# Minibinder variants against a Spirochaetales SUF system NifU family Fe-S cluster assembly protein

The starting design is an 89-residue minibinder that lays its second and third helices against the target, a SUF system NifU family Fe-S cluster assembly protein from Spirochaetales. All structures and binding effects described here come from computation, and none has been measured.

Target sequence: MTIEDELYREIILDNYKSKKNRGTLENATLKSEGANPSCGDELELFVELDGKTIKRATYEGAGCSICCASANMLCDAVSGRDLDEVRDVLRRFKAMLLEGGDADFPDELSDLEAMEGVKQYPVRIKCALLSWSTLELMLRKNEDAPQPGAQ

Starting design: NEEERKLVKEIRKKLEEGEKEFSELAEAYFSGEKEKKEELVKLIIKLRGDAISYDKKLLRIKTEDGKELLKQVFIFFQYIVESYEEAQQ

Backbone model:
């Protein structure tokens, strides 16, 4: 047992137990569903997008503790941020888990570093990324939406 | 404490029983008893739910035995999910 292992578990536990970002979002402008049938994880992501700023994100569902904790961390990380910052956070998080990138986030996002240990369990990487992949797809669909009145 | 130690012992026993049941059925299926596919998939879905329950209960346990058991749950979860994916191919 190392002290780093114990610290990471406490951060994951705190985010898993948190009710802060759980629930539907009344003012959501975007909604997407994500699932990982192999792991049995299912979630819905709700985002209030105002121009290029995510004002608030929440989620419902989820399965394992890693999936739940990661979804809560995502909501904290993107609420109040513009889309360019959100895409940078998303890129860094994916790189940390998939590409050997450093666990190096600003202090207010340091909880995300707790997921680095998930790399030891490749199937759990899928759990950690489900909410982030759901967000990525959500944002791509929003960018590709036809402009009203063009036809 | 005493309740945490009892919980760890209880989960360890259930995990070992699940591992044995899984190992026997998976070996039969992957060695050629293909009629056992539906039974194997049903078992995997049950054990997957059990493992999710175990990890949620063990996250707060600070004893060395509890931390070690959580690692074993993560490893077992990986095995059963990989087997699910292989069986679905």
């Amino acid at each position: 047992m190392t002290i780093e292992d114990e610290l990471y578990r406490e951060i994951i536990l705190d985010n898993y137990k948190s009710k802060k970002n759980r629930g539907t979002l009344e003012n959501a402008t975007l909604k997407s569903e994500g699932a990982n049938p192999s792991c049995g994880d299912e979630l819905e992501l709700f985002v209030e997008l105002d121009g290029k700023t995510i004002k608030r994100a929440t989620y419902e569902g989820a399965g394992c503790s890693i999936c739940c904790a990661s979804a809560n961390m995502l909501c904290d990380a993107v609420s109040g941020r513009d889309l360019d910052e959100v895409r940078d956070v998303l890129r860094r998080f994916k790189a940390m888990l998939l590409e050997g990138g450093d666990a190096d986030f600003p202090d207010e996002l340091s909880d995300l570093e707790a997921m680095e240990g998930v790399k030891q369990y490749p199937v759990r990487i899928k759990c950690a990324l489900l909410s982030w992949s759901t967000l990525e797809l959500m944002l791509r669909k929003n960018e590709d939406a036809p402009q009203p009145g063009a036809q | 404490n005493e309740e945490e130690r009892k919980l760890v012992k209880e989960i360890r026993k259930k995990l070992e029983e699940g591992e044995k049941e899984f190992s026997e059925l998976a070996e039969a299926y992957f060695s050629g008893e293909k009629e056992k596919k539906e039974e194997l998939v049903k078992l995997i879905i049950k054990l997957r739910g059990d493992a999710i329950s175990y990890d949620k209960k063990l996250l707060r346990i600070k004893t060395e035995d509890g931390k070690e058991l959580l690692k074993q749950v993560f490893i077992f979860f990986q095995y059963i999910v990989e087997s699910y994916e292989e069986a679905q191919q």

On binder helix 2, R48 hydrogen bonds to the backbone of target P37 and S38, while I52 and K56 rest on target C64. Binder D55 engages target S65 and R124, and binder L59 lies against target I12 and L13. On binder helix 3, F74, F77, Q78 and V81 cover a patch that includes target C39, I66 and Y121 to R124. Binder Y84 and E85 meet target S38. Salt bridges join binder K62, K67 and E85 to target E10, E6 and K126, respectively.

Each mutant is built on, and compared with, the working design, meaning the best design up to that point. All substitutions are in the binder.

1. K62I/L70E/V81I sends predicted affinity sharply down. In the starting design, binder K62 pairs with target E10, L70 leans on target R9, and V81 fits against target S38, C39 and V123. The mutant cannot be placed reliably, so its contacts are unknown. A lost salt bridge, a charge in place of leucine and crowding at position 81 could each contribute. The starting design remains the working design.

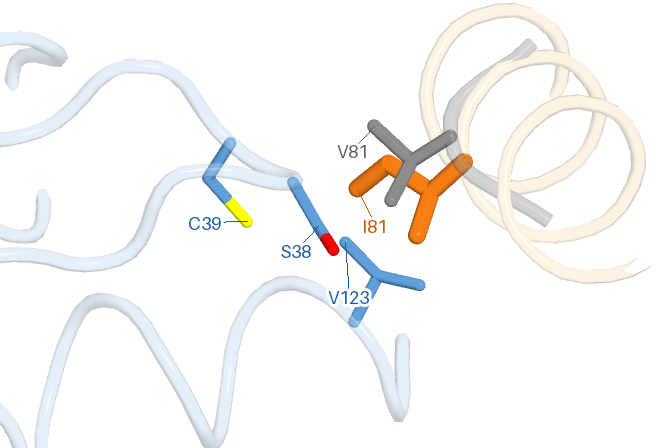
V81I overlaid on the working design's pose, with the old side chain in gray, the new one in orange and target S38, C39 and V123 in blue. The close-ups each come from a single predicted structure, whose polar contacts are dashed; some don't hold up in repeat predictions, and the text doesn't count them.

2. K56P/E64F may make the binder more potent, according to the prediction, and becomes the working design. Binder P56 keeps the lysine's contact with target Y16 but gives up target C64 and a hydrogen bond to the target G63 backbone. Binder E64 only grazes target M1, and F64 has no steady partner. Elsewhere, binder L59 trades packing against target I12 for R9, while binder L70 and Q78 loosen from target R9 and P122. These changes, mostly losses, do not explain the gain.

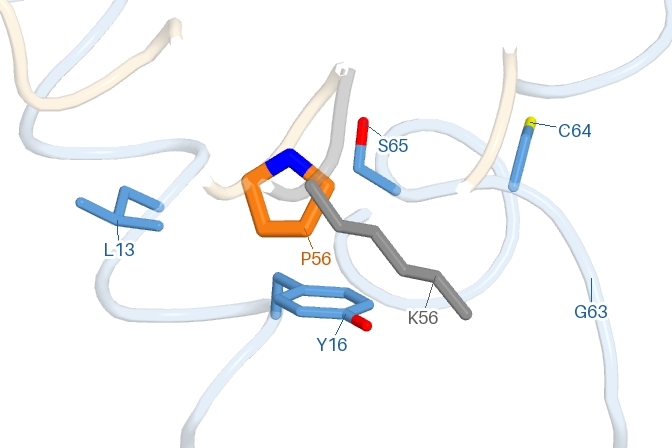
K56P beside target L13, Y16, G63, C64 and S65.

3. K62Y/L70D/E85W is predicted to be highly detrimental to binding and is dropped. No dependable pose emerges. The aromatic replacements cannot form the salt bridges that binder K62 makes with target E6 and E10, or that binder E85 makes with target K126. Binder L70 hardly reaches the target at this stage, so any harm from aspartate there may come through destabilizing helix 3.

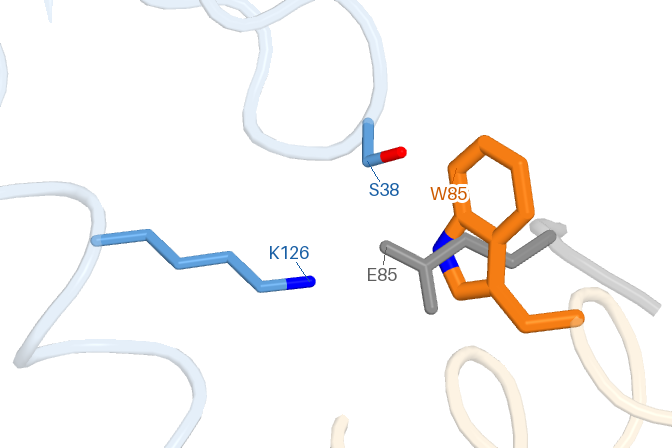
E85W overlaid on the working design's pose, with target S38 and K126.

4. F77L/E85S greatly weakens computed binding and is not kept. The ring of binder F77 spans target C39, V123 and R124, and binder E85 links target S38 and K126. Leucine offers less surface than the ring, and serine is short and uncharged. Either could loosen the hold of helix 3, although the mutant's placement is too uncertain to show this.

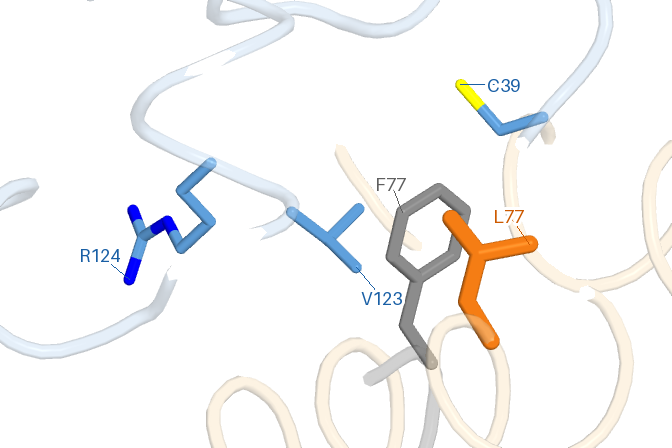
F77L with target C39, V123 and R124.

5. With F77Y/E85H, predicted affinity falls steeply, and the working design stands. Binder Y77 retains the phenylalanine's contacts and adds a hydrogen bond to the backbone of target C39, while binder Q78 regains target P122. Binder H85, however, merely brushes target S38, losing both the hydrogen bond to it and the salt bridge to target K126. The contacts point toward the missing glutamate, though a cost from the tyrosine hydroxyl cannot be excluded.

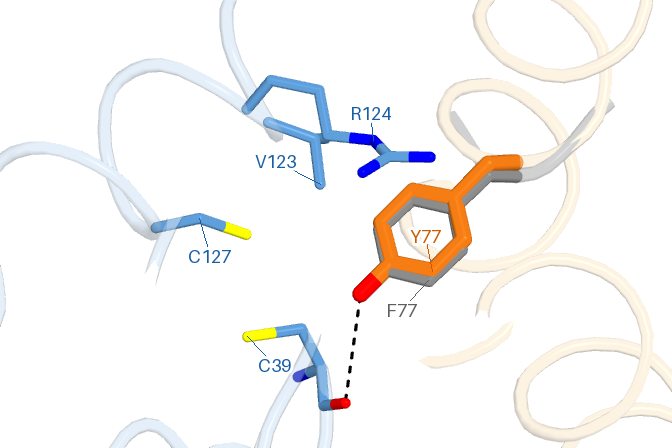
F77Y among target C39, V123, R124 and C127.

6. R48F/P56W is expected to leave the binder far less potent and is set aside. Binder R48 donates hydrogen bonds to the backbone of target P37 and S38, which a phenylalanine side chain cannot do. Tryptophan is also much bulkier than binder P56, which sits against target Y16. With no trustworthy pose for the mutant, lost hydrogen bonds and crowding both remain possible causes.

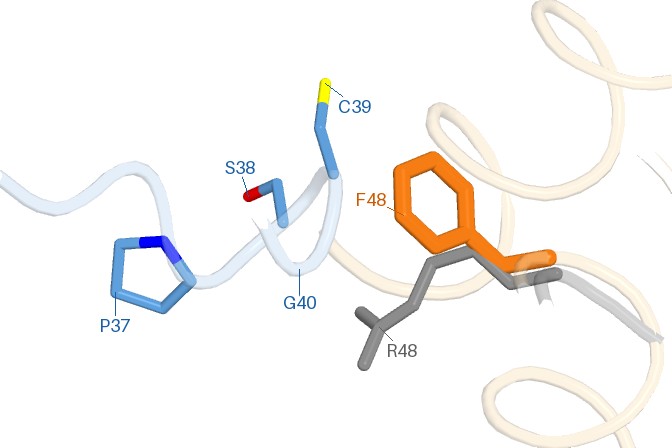
R48F overlaid on the working design's pose, with target P37, S38, C39 and G40.

7. For modelled binding, L59Y/I61N is strongly detrimental, and neither substitution is retained. Binder L59 nestles against target R9 and L13, and the backbone of binder I61 hydrogen bonds to that same arginine. Tyrosine may fit the leucine's space poorly. Asparagine could still make a backbone bond, but might reshape the loop that presents it. The mutant yields no reliable complex in which to check either idea.

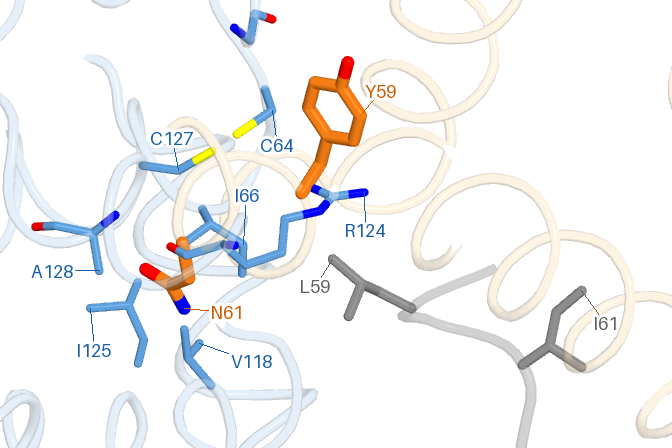
L59Y/I61N overlaid on the working design's pose, with target residues including C39, C64, I66 and R124.

8. D55H/L59A/E82Q severely weakens predicted binding and is discarded. Binder D55 hydrogen bonds to target S65 and pairs with target R124, and histidine lacks the negative charge for that pairing. Alanine removes most of the surface that binder L59 presents to target R9 and L13. Binder E82 only skims target V123, so the other two substitutions seem likelier causes, but the new contacts cannot be assigned.

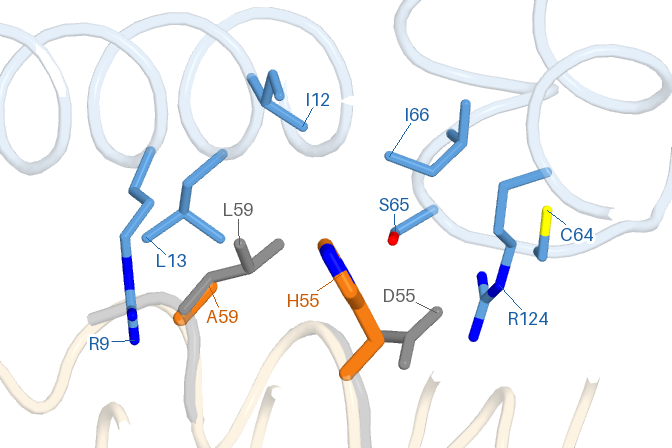
D55H/L59A overlaid on the working design's pose, with target residues including R9, L13, S65 and R124.

9. F74E/V81I/E82L takes computed affinity far down, leaving the working design unchanged. Binder F74 sits among target I66, Y121 and R124. Glutamate might in principle pair with the arginine, but it would sacrifice the ring's broad packing and put a charge beside nonpolar surface. The mutant has no well-defined pose, and the added bulk at binder position 81 or the leucine at 82 may share the blame.

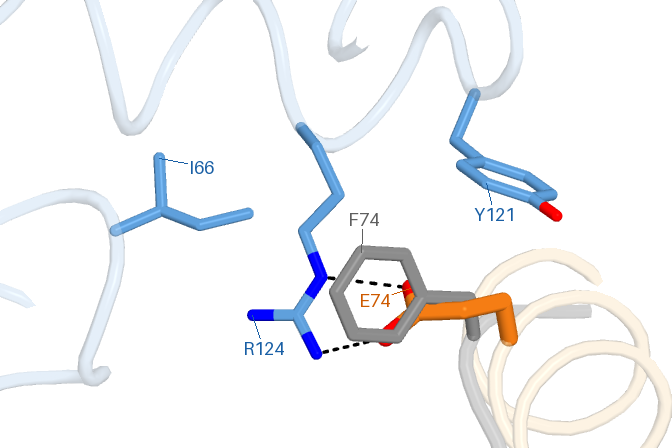
F74E with target I66, Y121 and R124.

10. I52V/F64E/Q88E is predicted to make the binder more potent and is carried forward. Binder V52 touches target C64 just as isoleucine does, with one carbon fewer. The restored binder E64 grazes target M1, and position 88 has no lasting contact before or after. Binder Q78 picks up target Y121. That added packing may help, but the contacts do not single out any substitution.

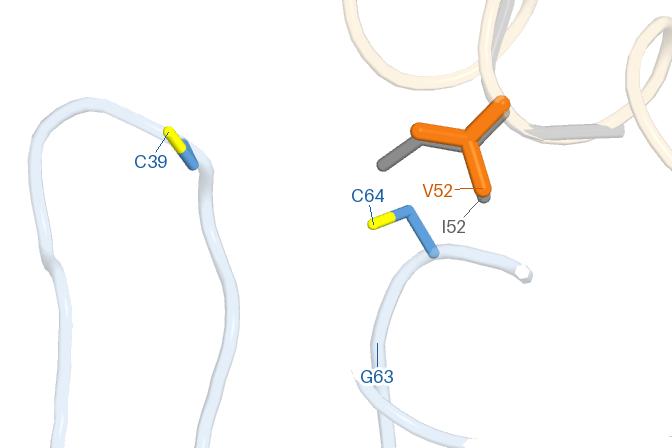
I52V beside target C39, G63 and C64.

11. V52L/E85F is very detrimental to predicted binding and is rejected. Phenylalanine can reproduce neither the hydrogen bond from binder E85 to target S38 nor its salt bridge to target K126, a liability shared with mutants 3, 4 and 5. Leucine also branches differently from binder V52 and may sit less well on target C64. The mutant's binding mode is unresolved.

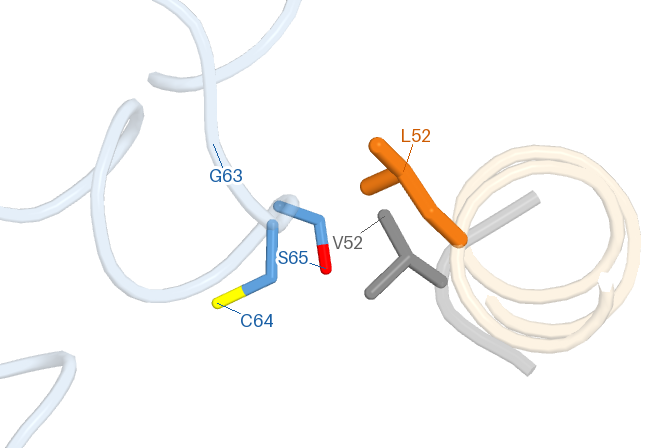
V52L overlaid on the working design's pose, with target G63, C64 and S65.

12. Q78D/Y79E improves modelled binding, and both substitutions enter the working design. Binder Q78 lies across target Y121, P122 and V123. The shorter D78 lets go of target P122 but gains a hydrogen bond to the backbone of target V123, a natural role for a carboxylate near a backbone amide. Binder position 79 makes no steady target contact as either residue. The new bond is the visible difference, but an indirect effect of Y79E is also possible.

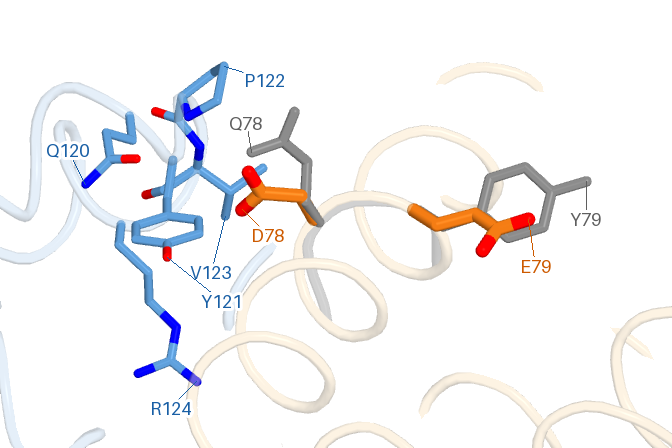
Q78D/Y79E with target Q120, Y121, P122, V123 and R124.

13. P56N/L59Y/E85Y lowers predicted affinity by a wide margin and is not adopted. It alters three contact sites at once: binder P56 on target Y16, L59 on target R9 and L13, and E85 on target S38 and K126. No credible pose results. L59Y and the loss of E85 both appear in earlier poor mutants, which casts suspicion on them without clearing P56N.

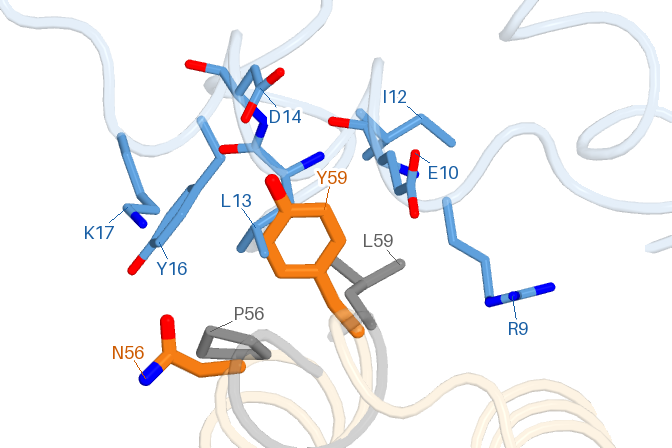
P56N/L59Y overlaid on the working design's pose, with target residues including R9, I12, L13 and Y16.

14. A51V/D78Q is expected to leave the binder about equally potent, so the working design keeps A51 and D78. Neither alanine nor valine at binder position 51 holds a target contact. Binder Q78 still touches target V123 but loses the backbone hydrogen bond and target Y121, while binder K62 gains a salt bridge to target E6. The aspartate's hydrogen bond therefore seems dispensable or readily offset, which cautions against crediting it alone for mutant 12.

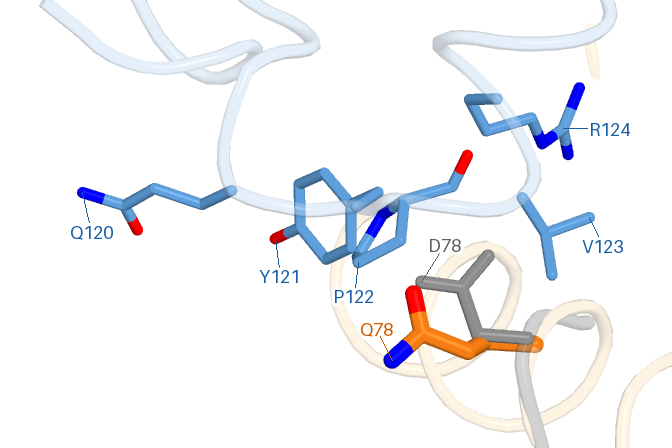
D78Q alongside target Q120 through R124.

15. For computed binding, V52I/Y84Q is heavily detrimental, and it goes no further. Binder V52 contacts target C64, and the ring of binder Y84 rests on target S38. The mutant cannot be positioned with confidence. Because earlier working designs accommodate I52, replacing the ring with a flexible, polar glutamine is the more plausible cause.

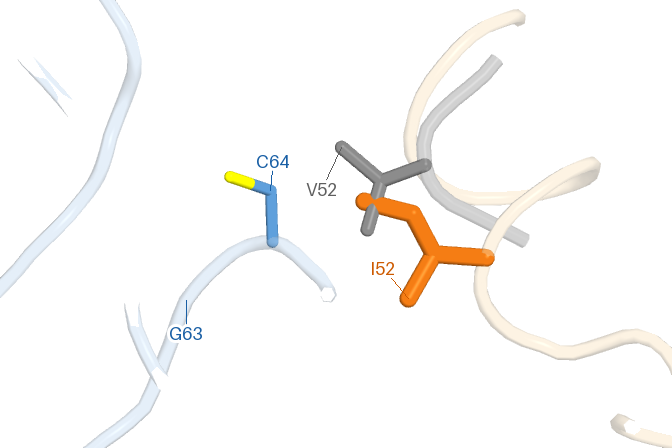
V52I overlaid on the working design's pose, with target G63 and C64.

16. E19I/V52I has essentially no effect on predicted binding and is not taken up. Binder position 19, on helix 1, has no steady target partner in either form. Binder I52 meets target C64 as valine does, and binder K67 adds packing against target E6. Tolerance of isoleucine here strengthens the case against Y84Q in mutant 15, and suggests that I52V alone may not account for mutant 10.

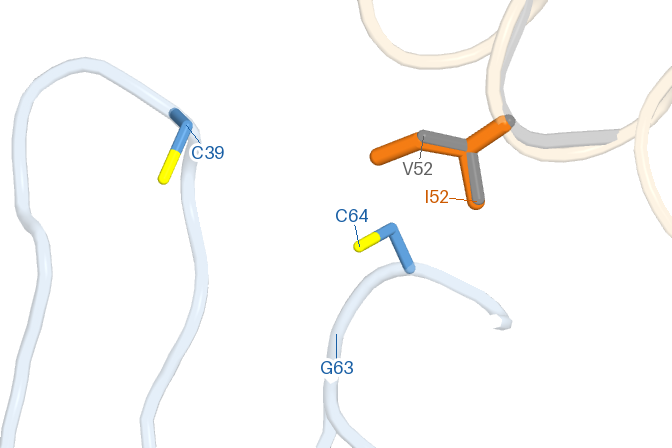
V52I with target C39, G63 and C64.

17. With K71A/V81I, modelled affinity drops sharply, and the working design is retained. The binder shifts on the target. Its V81 fits against target S38, C39 and V123, whereas I81 finds no stable contact. Binder K71 only just reaches target Y121, and A71 has no partner. Binder K67 also moves away from target R9. All three mutants carrying V81I fare badly, suggesting that the site has no room for another carbon, although this substitution is never tested alone.

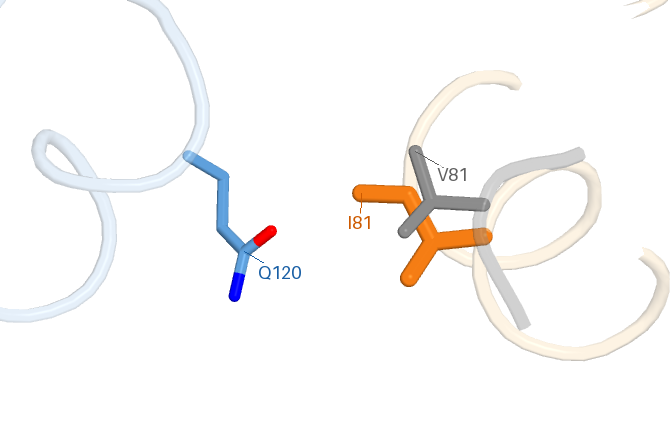
V81I with target Q120, the working design overlaid on the mutant's pose.

18. V52I/D55E/P56K is predicted to leave the binder roughly as potent as before and is not carried forward. Binder I52 stays on target C64. Binder E55 preserves the aspartate's interactions with target S65 and R124 and adds a hydrogen bond to that serine's backbone. Binder K56 keeps target Y16, reaches target C64 and S65, and bonds to the target G63 backbone. These gains may be offset elsewhere, since binder K67 loses its packing against target R9 and binder D78 its hydrogen bond to target V123.

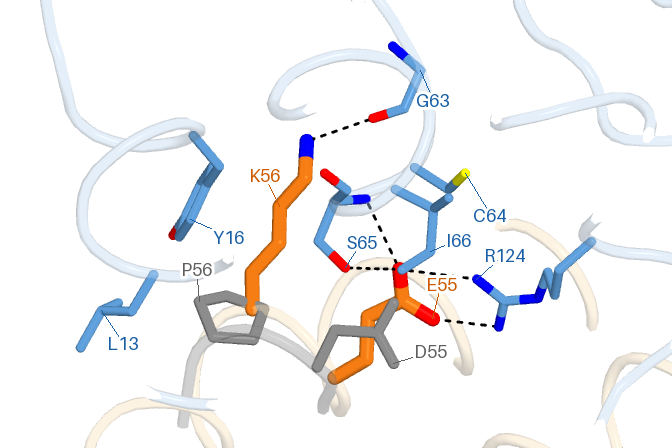
D55E/P56K with target residues including Y16, G63, C64, S65 and R124.

The best design overall is mutant 12, which differs from the start by I52V/K56P/Q78D/Y79E/Q88E. It is predicted to bind far better than the starting design, and its interface is modelled with confidence.

Final design: NEEERKLVKEIRKKLEEGEKEFSELAEAYFSGEKEKKEELVKLIIKLRGDAVSYDPKLLRIKTEDGKELLKQVFIFFDEIVESYEEAEQ

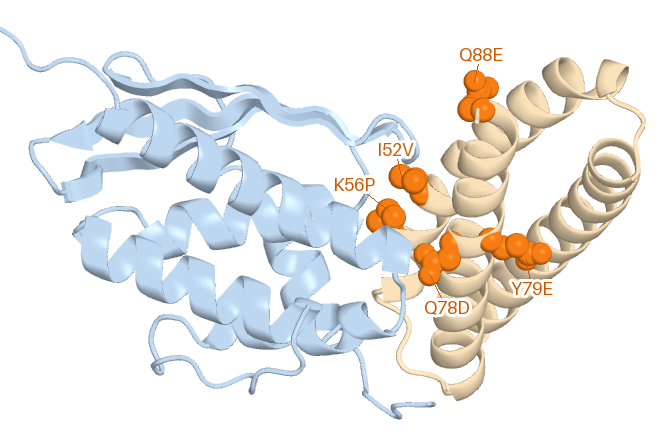
The whole final complex, with the target in pale blue, the binder in pale orange and the side chains that differ from the start as orange spheres.

Every mutant combines substitutions, so preferences at single positions are inferences. On binder helix 3, the predictions favor closely fitted side chains: phenylalanines at 74 and 77 over target C39, I66, Y121, V123 and R124, a small valine at 81, and a tyrosine at 84 against target S38. On helix 2 they favor leucine at 59 against target R9 and L13. Around this packing they favor polar anchors, with arginine at 48 for the target S38 backbone, an acid at 55 for target S65 and R124, and glutamate at 85 for target S38 and K126. Binder lysines 62 and 67 remain paired with target E10 and E6.

In the combinations tried, the predictions leave room in the binder for valine or isoleucine at 52, aspartate or glutamate at 55, proline or lysine at 56, and aspartate or glutamine at 78. They disfavor designs that remove the charge at 48, 55, 62 or 85, enlarge V81, lose the rings at 74, 77 or 84, change L59 to tyrosine or alanine, or put an acid in place of L70.